A nanobody against a bacterial N-acetyltransferase

An arginine, with its long stem and positively charged tip, projected from a strand of the target, a bacterial N-acetyltransferase. The site it belonged to also held aromatic and aliphatic side chains and the start of a helix. All structures and changes in binding described here came from computer prediction, and none was measured at the bench.

Target sequence: MSSDEITITNNPEKGRYETTVDGKLALLEYRDAGGQRYYTHTEVPPALEGRGIGSRLACAALDEAQAQQLSIVPLCPFVRSYIDRHPEYKPLVKF

Starting nanobody: QVQLQESGGGLVQPGGSLRLSCAASGTSFSTNIMGWYRQAPGKERELVASILDEKYPAYAESVEGRFTISRDNVKNTLYLQMNSLKPEDTAMYYCRDVDEDSWGQGTQVTVSS

Predicted structure:
């Protein structure tokens, strides 16, 4: 079926949102510290680029942060750019 | 035990520059998220800049383009280069090891004409 059935999982033991597509791992790493969630790294294998997987990872991470009213710090440039395009998440950012 | 010591603060005129240093000891400096925070009188402490490695610094909007955070993992030292300083930048500046939730004593920056 279509790529719209990609499943994003939060793996709290590794501190990352992740999905496996075509046998390749894509991920968005975070660390929780001082009452804030720091998004530290996003990695989408080159073979999976252009399919919206990075945006799906960011959306899942930020929707969960919004639902839980987390204070967030987007160190990762991909997440920062995603928030620029989706300003509904800006109130969560503690700068 | 983690210890952080800031230095490099002082009095500077608007438009001037300062470079803050934070010497770290007793920590896994090279693997930790480090940050600079500031607190002006009567205000809450706020994040100014944070860095995990040299590739991914992040800045508060009010300082982006003027301030540069960097780290020297050999000397275990965190830096904040502050250019184009404004009176609004006047505050006590604190170094923080975010992963250890440890704070330095602070260094005062005063921008006044």
């Amino acid at each position: 079926m279509s790529s719209d059935e990609i499943t994003i999982t939060n793996n709290p033991e590794k501190g990352r949102y992740e999905t496996t597509v075509d046998g390749k791992l894509a991920l968005l790493e975070y660390r929780d510290a001082g009452g804030q969630r720091y998004y530290t790294h996003t990695e989408v294998p080159p073979a999976l680029e252009g399919r919206g997987i990075g945006s799906r990872l960011a959306c899942a991470a930020l929707d969960e942060a919004q639902a839980q009213q987390l204070s967030i710090v987007p160190l990762c440039p991909f997440v920062r750019s995603y928030i620029d395009r989706h300003p509904e998440y800006k109130p969560l950012v503690k700068f | 035990q983690v210890q952080l010591q800031e230095s490099g603060g002082g009095l500077v005129q608007p438009g001037g520059s300062l470079r803050l240093s934070c010497a770290a000891s007793g920590t896994s400096f090279s693997t930790n998220i480090m940050g600079w925070y500031r607190q002006a009188p009567g205000k809450e402490r706020e994040l100014v800049a944070s860095i995990l490695d040299e590739k991914y610094p992040a800045y508060a909007e009010s300082v982006e383009g003027r301030f540069t955070i960097s780290r020297d993992n050999v000397k275990n030292t965190l830096y904040l280069q502050m250019n184009s300083l404004k009176p609004e930048d006047t505050a006590m500046y604190y170094c923080r090891d975010v992963d250890e939730d440890s704070w330095g004593q602070g260094t005062q920056v005063t921008v006044s004409s």

Residues are numbered sequentially along each chain, not by an antibody scheme. In the starting model, the binder's CDR1 and CDR3 met the target's R31 and Y38, its CDR2 reached T40, L75, P77 and R80, and its framework lay against Y38, V73 and F95. Every replacement was in the binder, and each mutant was compared with the parent, the best design up to that point.

1. D99W, in CDR3, ranked far lower than the parent. The aspartate had formed a salt bridge with the target's R31, and with tryptophan no reliable complex was predicted. An indole ring can stack against arginine, but it offers no opposite charge and needs much more room.

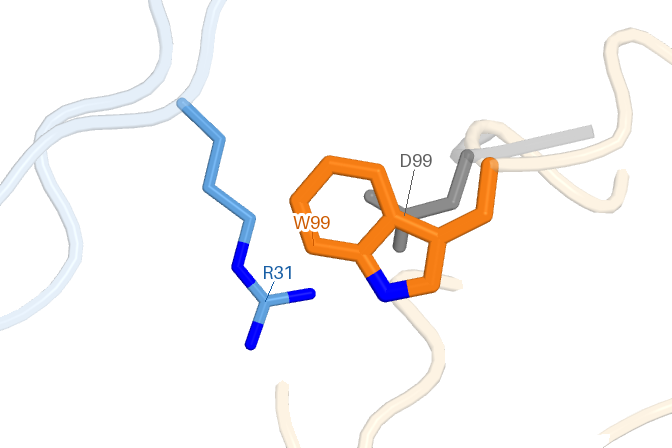
D99W overlaid on the parent's pose near target R31, with the old side chain gray, the new one orange and target residues blue. Throughout, dashed lines are the polar contacts of just the one model drawn; the discussion ignores those that don't recur across predictions.

2. I33A, in CDR1, was predicted to be very harmful. The isoleucine had rested against the target's R31, Y38 and L75, whereas the mutant found no dependable pose. A methyl group was probably too small to cover that surface.

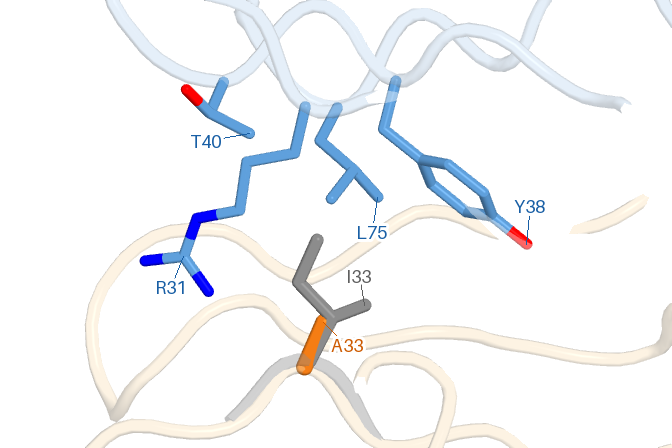
I33A overlaid on the parent's pose, with target R31, Y38, T40 and L75.

3. I33T also ranked far lower, and its placement on the target was uncertain. Threonine kept the branched shape of isoleucine but was shorter and polar, which suggested that branching alone was not enough beside the target's Y38 and L75.

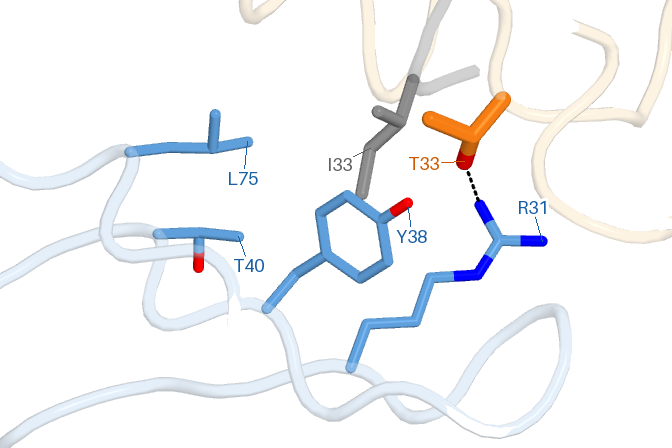
I33T with target R31, Y38, T40 and L75.

4. D99Y was predicted to weaken binding greatly. No trustworthy pose emerged once the carboxylate that paired with the target's R31 was gone. Tyrosine can hydrogen-bond, but a neutral hydroxyl on a large ring was apparently a poor substitute.

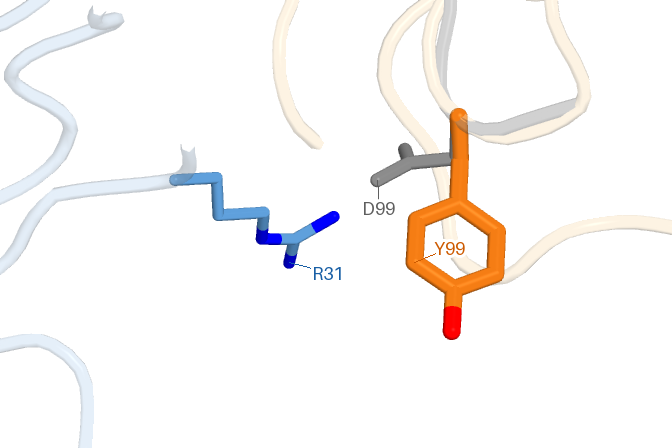
D99Y overlaid on the parent's pose beside target R31.

5. S50N, in CDR2, ranked higher and became the new parent. Serine had grazed the target's Y38 and L75, and the longer asparagine brushed V73 as well. Meanwhile the binder's Y37 lost its hydrogen bond to target Y38, and the binder's L47 drew away from V73. These contacts did not clearly explain the gain.

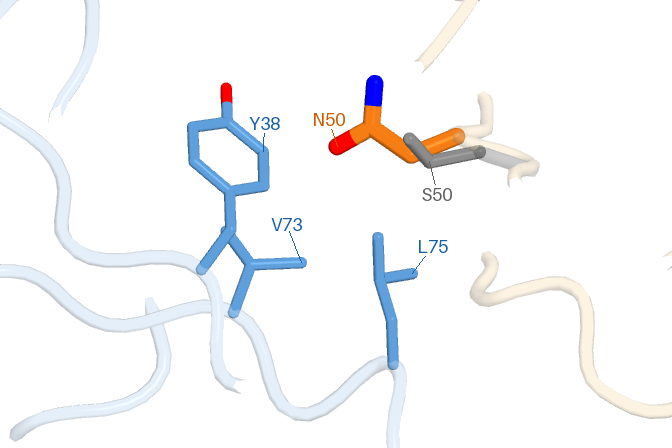
S50N with target Y38, V73 and L75.

6. N50S+L52I+D99S ranked far below the parent. It undid the last gain, reshaped a CDR2 leucine that had lain against the target's R31 and T40, and removed the acid that paired with R31. No credible pose resulted. Loss of the charge was a plausible cause, but the three effects could not be separated.

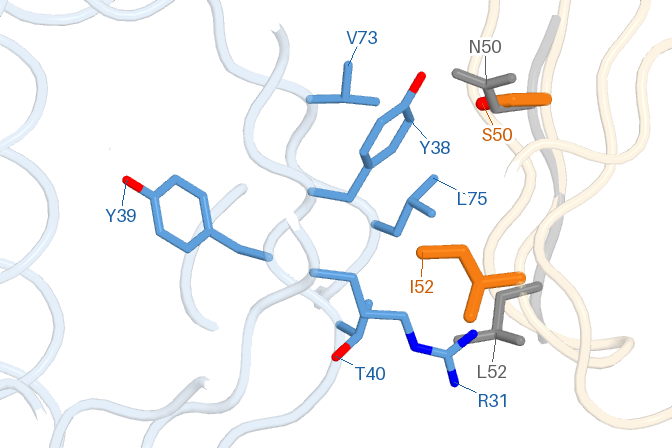
L52I and N50S overlaid on the parent's pose, with target R31, Y38, T40, V73 and L75 among the residues drawn.

7. P57T+V98E+D99E was predicted to strengthen binding, and all three replacements were carried forward. In CDR2, T57 kept the proline's backbone hydrogen bond to the target's R80. In CDR3, E98 lay against target Y38 as valine had and added a hydrogen bond to it, while E99 preserved the salt bridge to R31.

Elsewhere, the binder's L47 met target K94 and its N50 settled against V73. The binder's Y56 gave up a backbone hydrogen bond to R80 and gained a hydrogen bond to H41. Glutamate's nonpolar stem and polar tip seemed well matched to a tyrosine, though no single replacement could be credited.

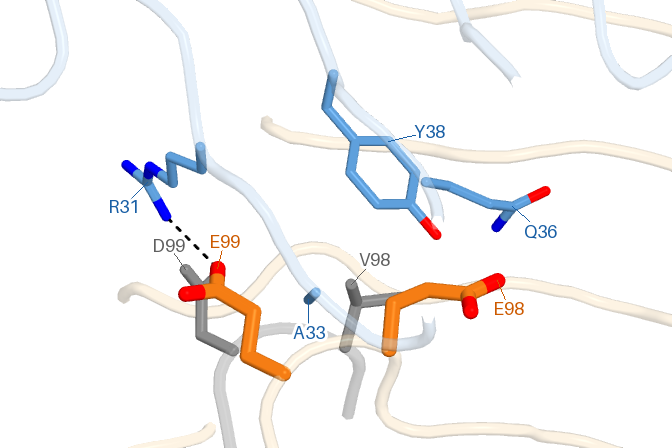
V98E and D99E with target R31, A33, Q36 and Y38.

8. Reversing the charge with E99R was predicted to be severely harmful. The salt bridge to the target's R31 vanished, the new arginine found no lasting partner, and the binder's I33 also lost its hold on R31. Repulsion between the two arginines probably compounded the loss.

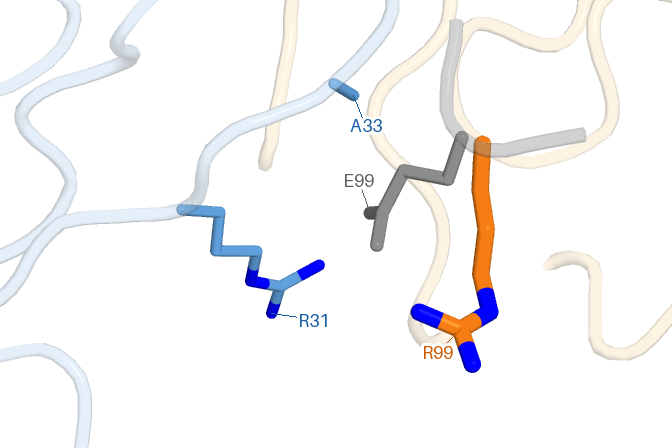
E99R with target R31 and A33.

9. Y56F, in CDR2, ranked about level with the parent and was not kept. Without the hydroxyl, the hydrogen bond to the target's H41 disappeared, but the ring stayed against L75, C76 and P77 and also met T40. The hydroxyl thus appeared dispensable as long as the ring remained.

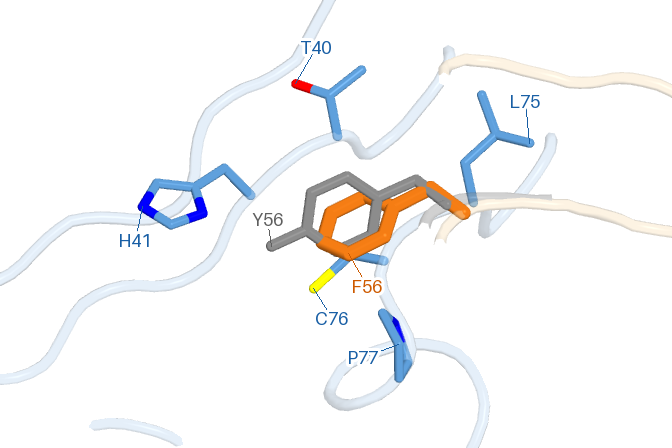
Y56F with target T40, H41, L75, C76 and P77.

10. T31D+I33L+K55G ranked lower. In CDR1, the binder's D31 kept the backbone hydrogen bond to the target's R31, but L33 held only Y38, losing R31 and L75. In CDR2, G55 lay loosely near target L75, P77 and R80, and the neighboring Y56 gained T40 while losing its bond to H41. The poorer fit of leucine was a possible cause, although it was not tested alone.

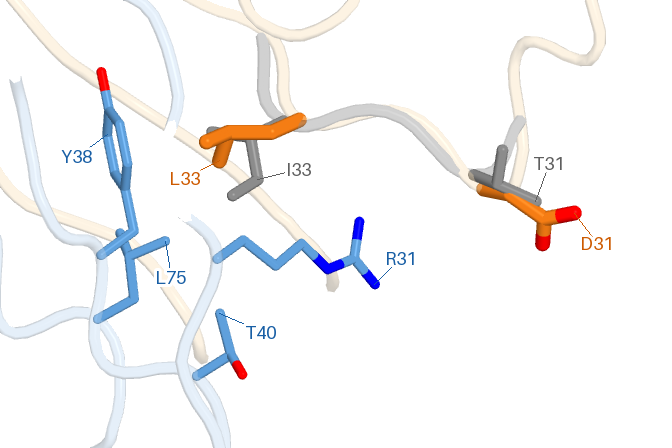
I33L and T31D with target R31, Y38, T40 and L75.

11. Y59Q, in CDR2, was predicted to be harmless but no help, and the parent stood. Tyrosine and glutamine each made only glancing contact with the target's F95, so the ring had probably contributed little.

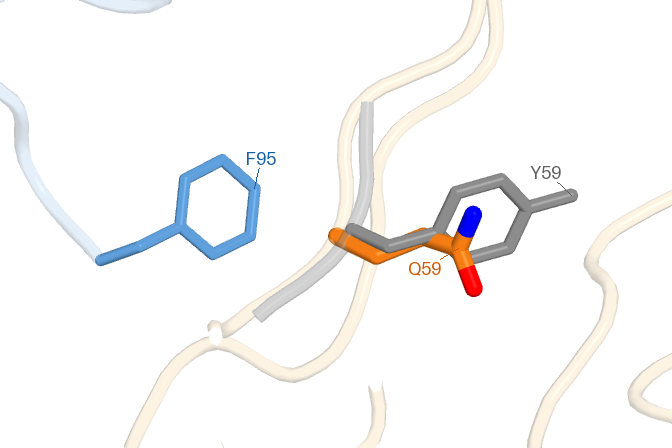
Y59Q beside target F95.

12. Y59F likewise left the ranking about where it was. Phenylalanine skimmed the target's F95 just as tyrosine had. The binder's R96 came close to the target's K94, a pairing of like charges that carried no evident net cost.

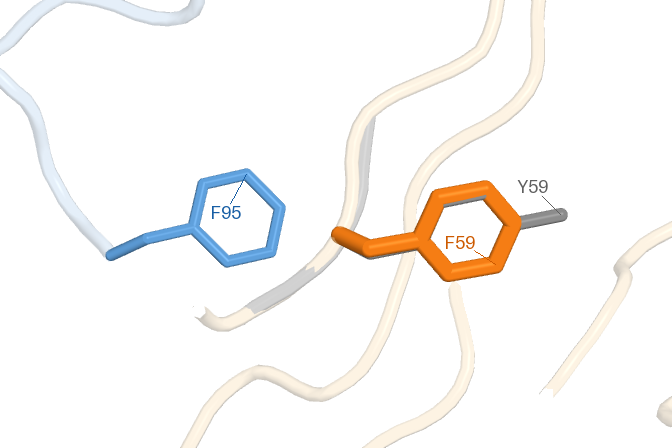
Y59F beside target F95.

13. L52Y was predicted to weaken binding. Leucine had sat against the target's T40. Tyrosine kept that contact, leaned on R31 and hydrogen-bonded to it, and the binder's Y56 also reached T40. The added contacts did not account for the decline, though the larger ring may have fitted awkwardly.

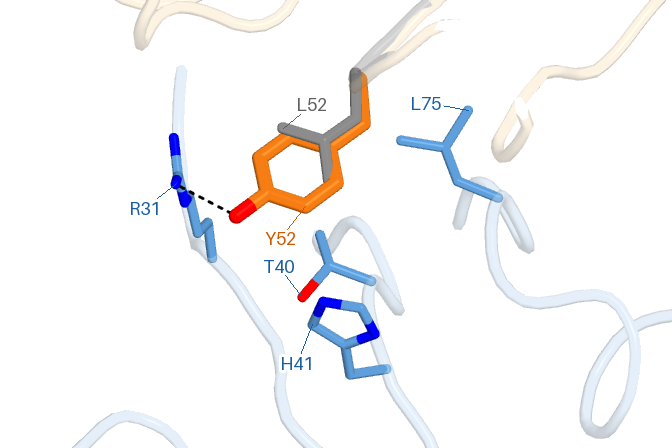
L52Y with target R31, T40, H41 and L75.

14. I33P ranked far lower. Proline touched the target's A33 and Y38 but no longer R31 or L75, and the whole pose shifted. The binder's L52 moved from T40 to R31 and L75, its Y37 met F95, and its L47 and N50 left K94 and V73, respectively. A short ring that constrains the backbone probably could not seat CDR1 as isoleucine had.

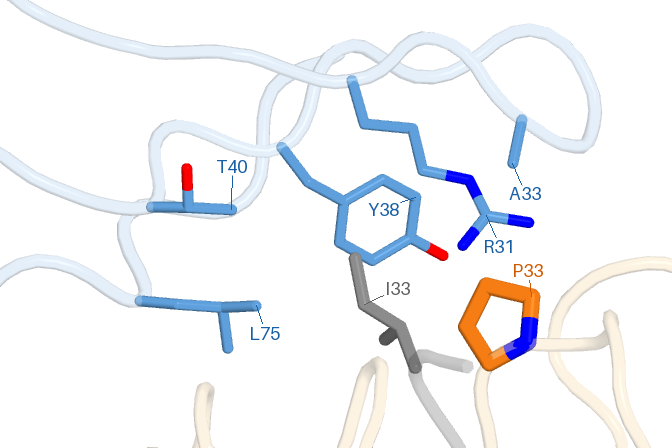
I33P with target R31, A33, Y38, T40 and L75.

15. K55G on its own was predicted to be helpful, and this mutant became the parent. Lysine had only skirted the target's P77. Glycine lay lightly near L75, P77 and R80, and the binder's Y56 gained contact with T40 while keeping its bond to H41. A more pliable turn, or removal of a positive charge near R80, may have let the loop settle. The result also pointed to T31D, I33L or both as the trouble in mutant 10.

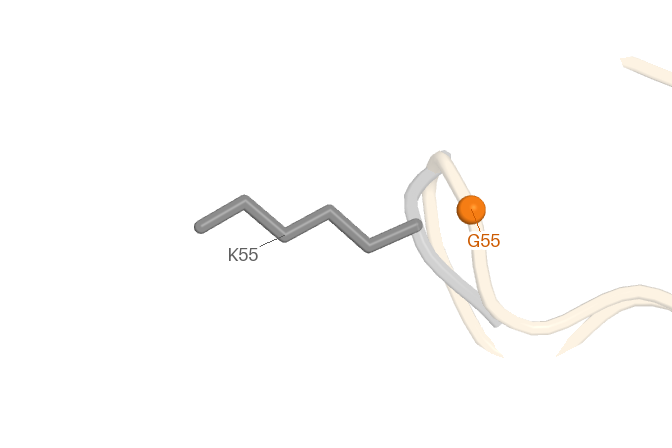
K55G, with no target residue near enough to be drawn.

16. E99Y was predicted to weaken binding sharply. The salt bridge to the target's R31 was forfeited, and no convincing pose remained. As in mutant 4, tyrosine did not stand in for an acid, even with the gains made since.

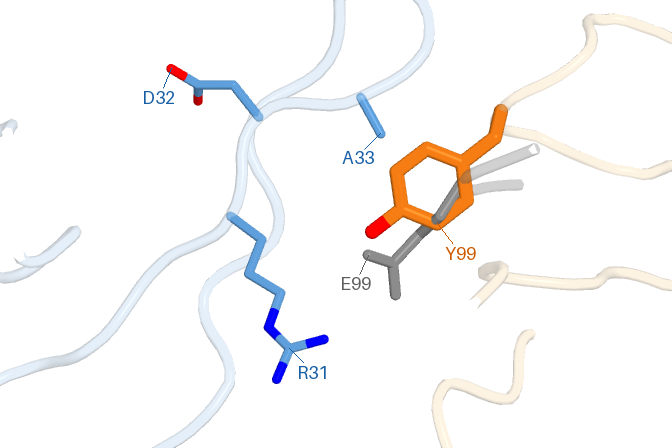
E99Y with target R31, D32 and A33.

17. N32K+Y56A+Y59L ranked far lower. In CDR1, asparagine had just reached the target's R31, whereas lysine made no stable contact. A56 lost the tyrosine's hold on target T40, H41, C76 and P77 and merely brushed L75, while L59 still grazed F95. New contacts from the binder's L52 to L75, and a salt bridge from its D53 to R31, did not compensate. Loss of the ring was the likeliest cause, but a lysine near R31 may have contributed.

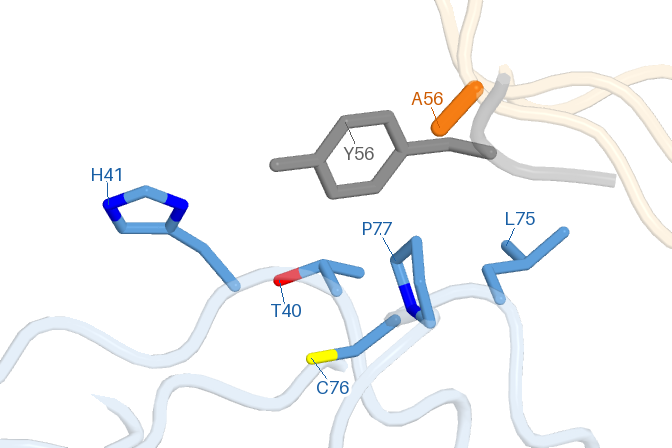
Y56A with target T40, H41, L75, C76 and P77.

18. L52M was predicted to be harmful. Methionine kept the contact with the target's T40 and extended to L75, and the binder's D53 formed a salt bridge with R31, but its N50 lost V73. As with tyrosine, a longer side chain touched more and ranked lower, which suggested that compact leucine fitted better.

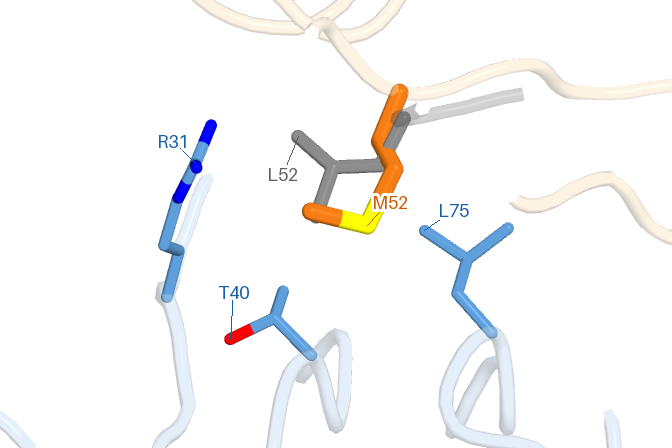
L52M with target R31, T40 and L75.

19. T31R made no appreciable difference to the ranking, and the parent was retained. The binder's new arginine kept the hydrogen bond that threonine had made to the target's R31. That bond involved the backbone, which probably explained why even a positive side chain was tolerated.

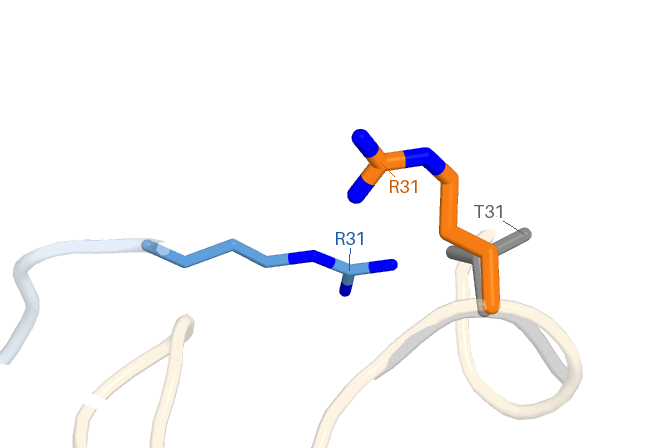
Binder replacement T31R beside the target's R31.

The best design was mutant 15, which carried S50N+K55G+P57T+V98E+D99E. It ranked far above the starting nanobody, and its interface was predicted with confidence.

Final nanobody: QVQLQESGGGLVQPGGSLRLSCAASGTSFSTNIMGWYRQAPGKERELVANILDEGYTAYAESVEGRFTISRDNVKNTLYLQMNSLKPEDTAMYYCRDEEEDSWGQGTQVTVSS

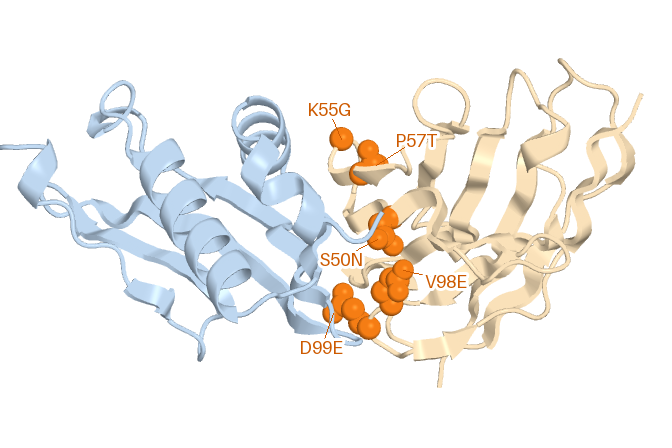
The final complex, with the target pale blue, the binder pale orange and side chains that differ from the start shown as orange spheres.

The predictions favored, above all, an acid at binder position 99 facing the target's R31. Aspartate and glutamate both formed the salt bridge, while aromatic or positive side chains ranked far lower. They also favored isoleucine at 33 against target Y38 and L75, where smaller, polar or cyclic replacements were costly. At 56, either tyrosine or phenylalanine suited the patch formed by target T40, L75, C76 and P77.

Around these anchors, the models preferred binder asparagine at 50 beside target V73, leucine at 52 against T40 and glycine at 55. Glutamate at 98 against target Y38, and threonine at 57 with its backbone bond to R80, were supported only as part of a combination. The binder's L47, A58 and A60 covered target F95 but were never varied, and positions 31 and 59 tolerated the single replacements tried. The changes to avoid, by these predictions, were removing the charge at 99, reshaping I33, lengthening the side chain at 52 and, probably, stripping the ring from 56.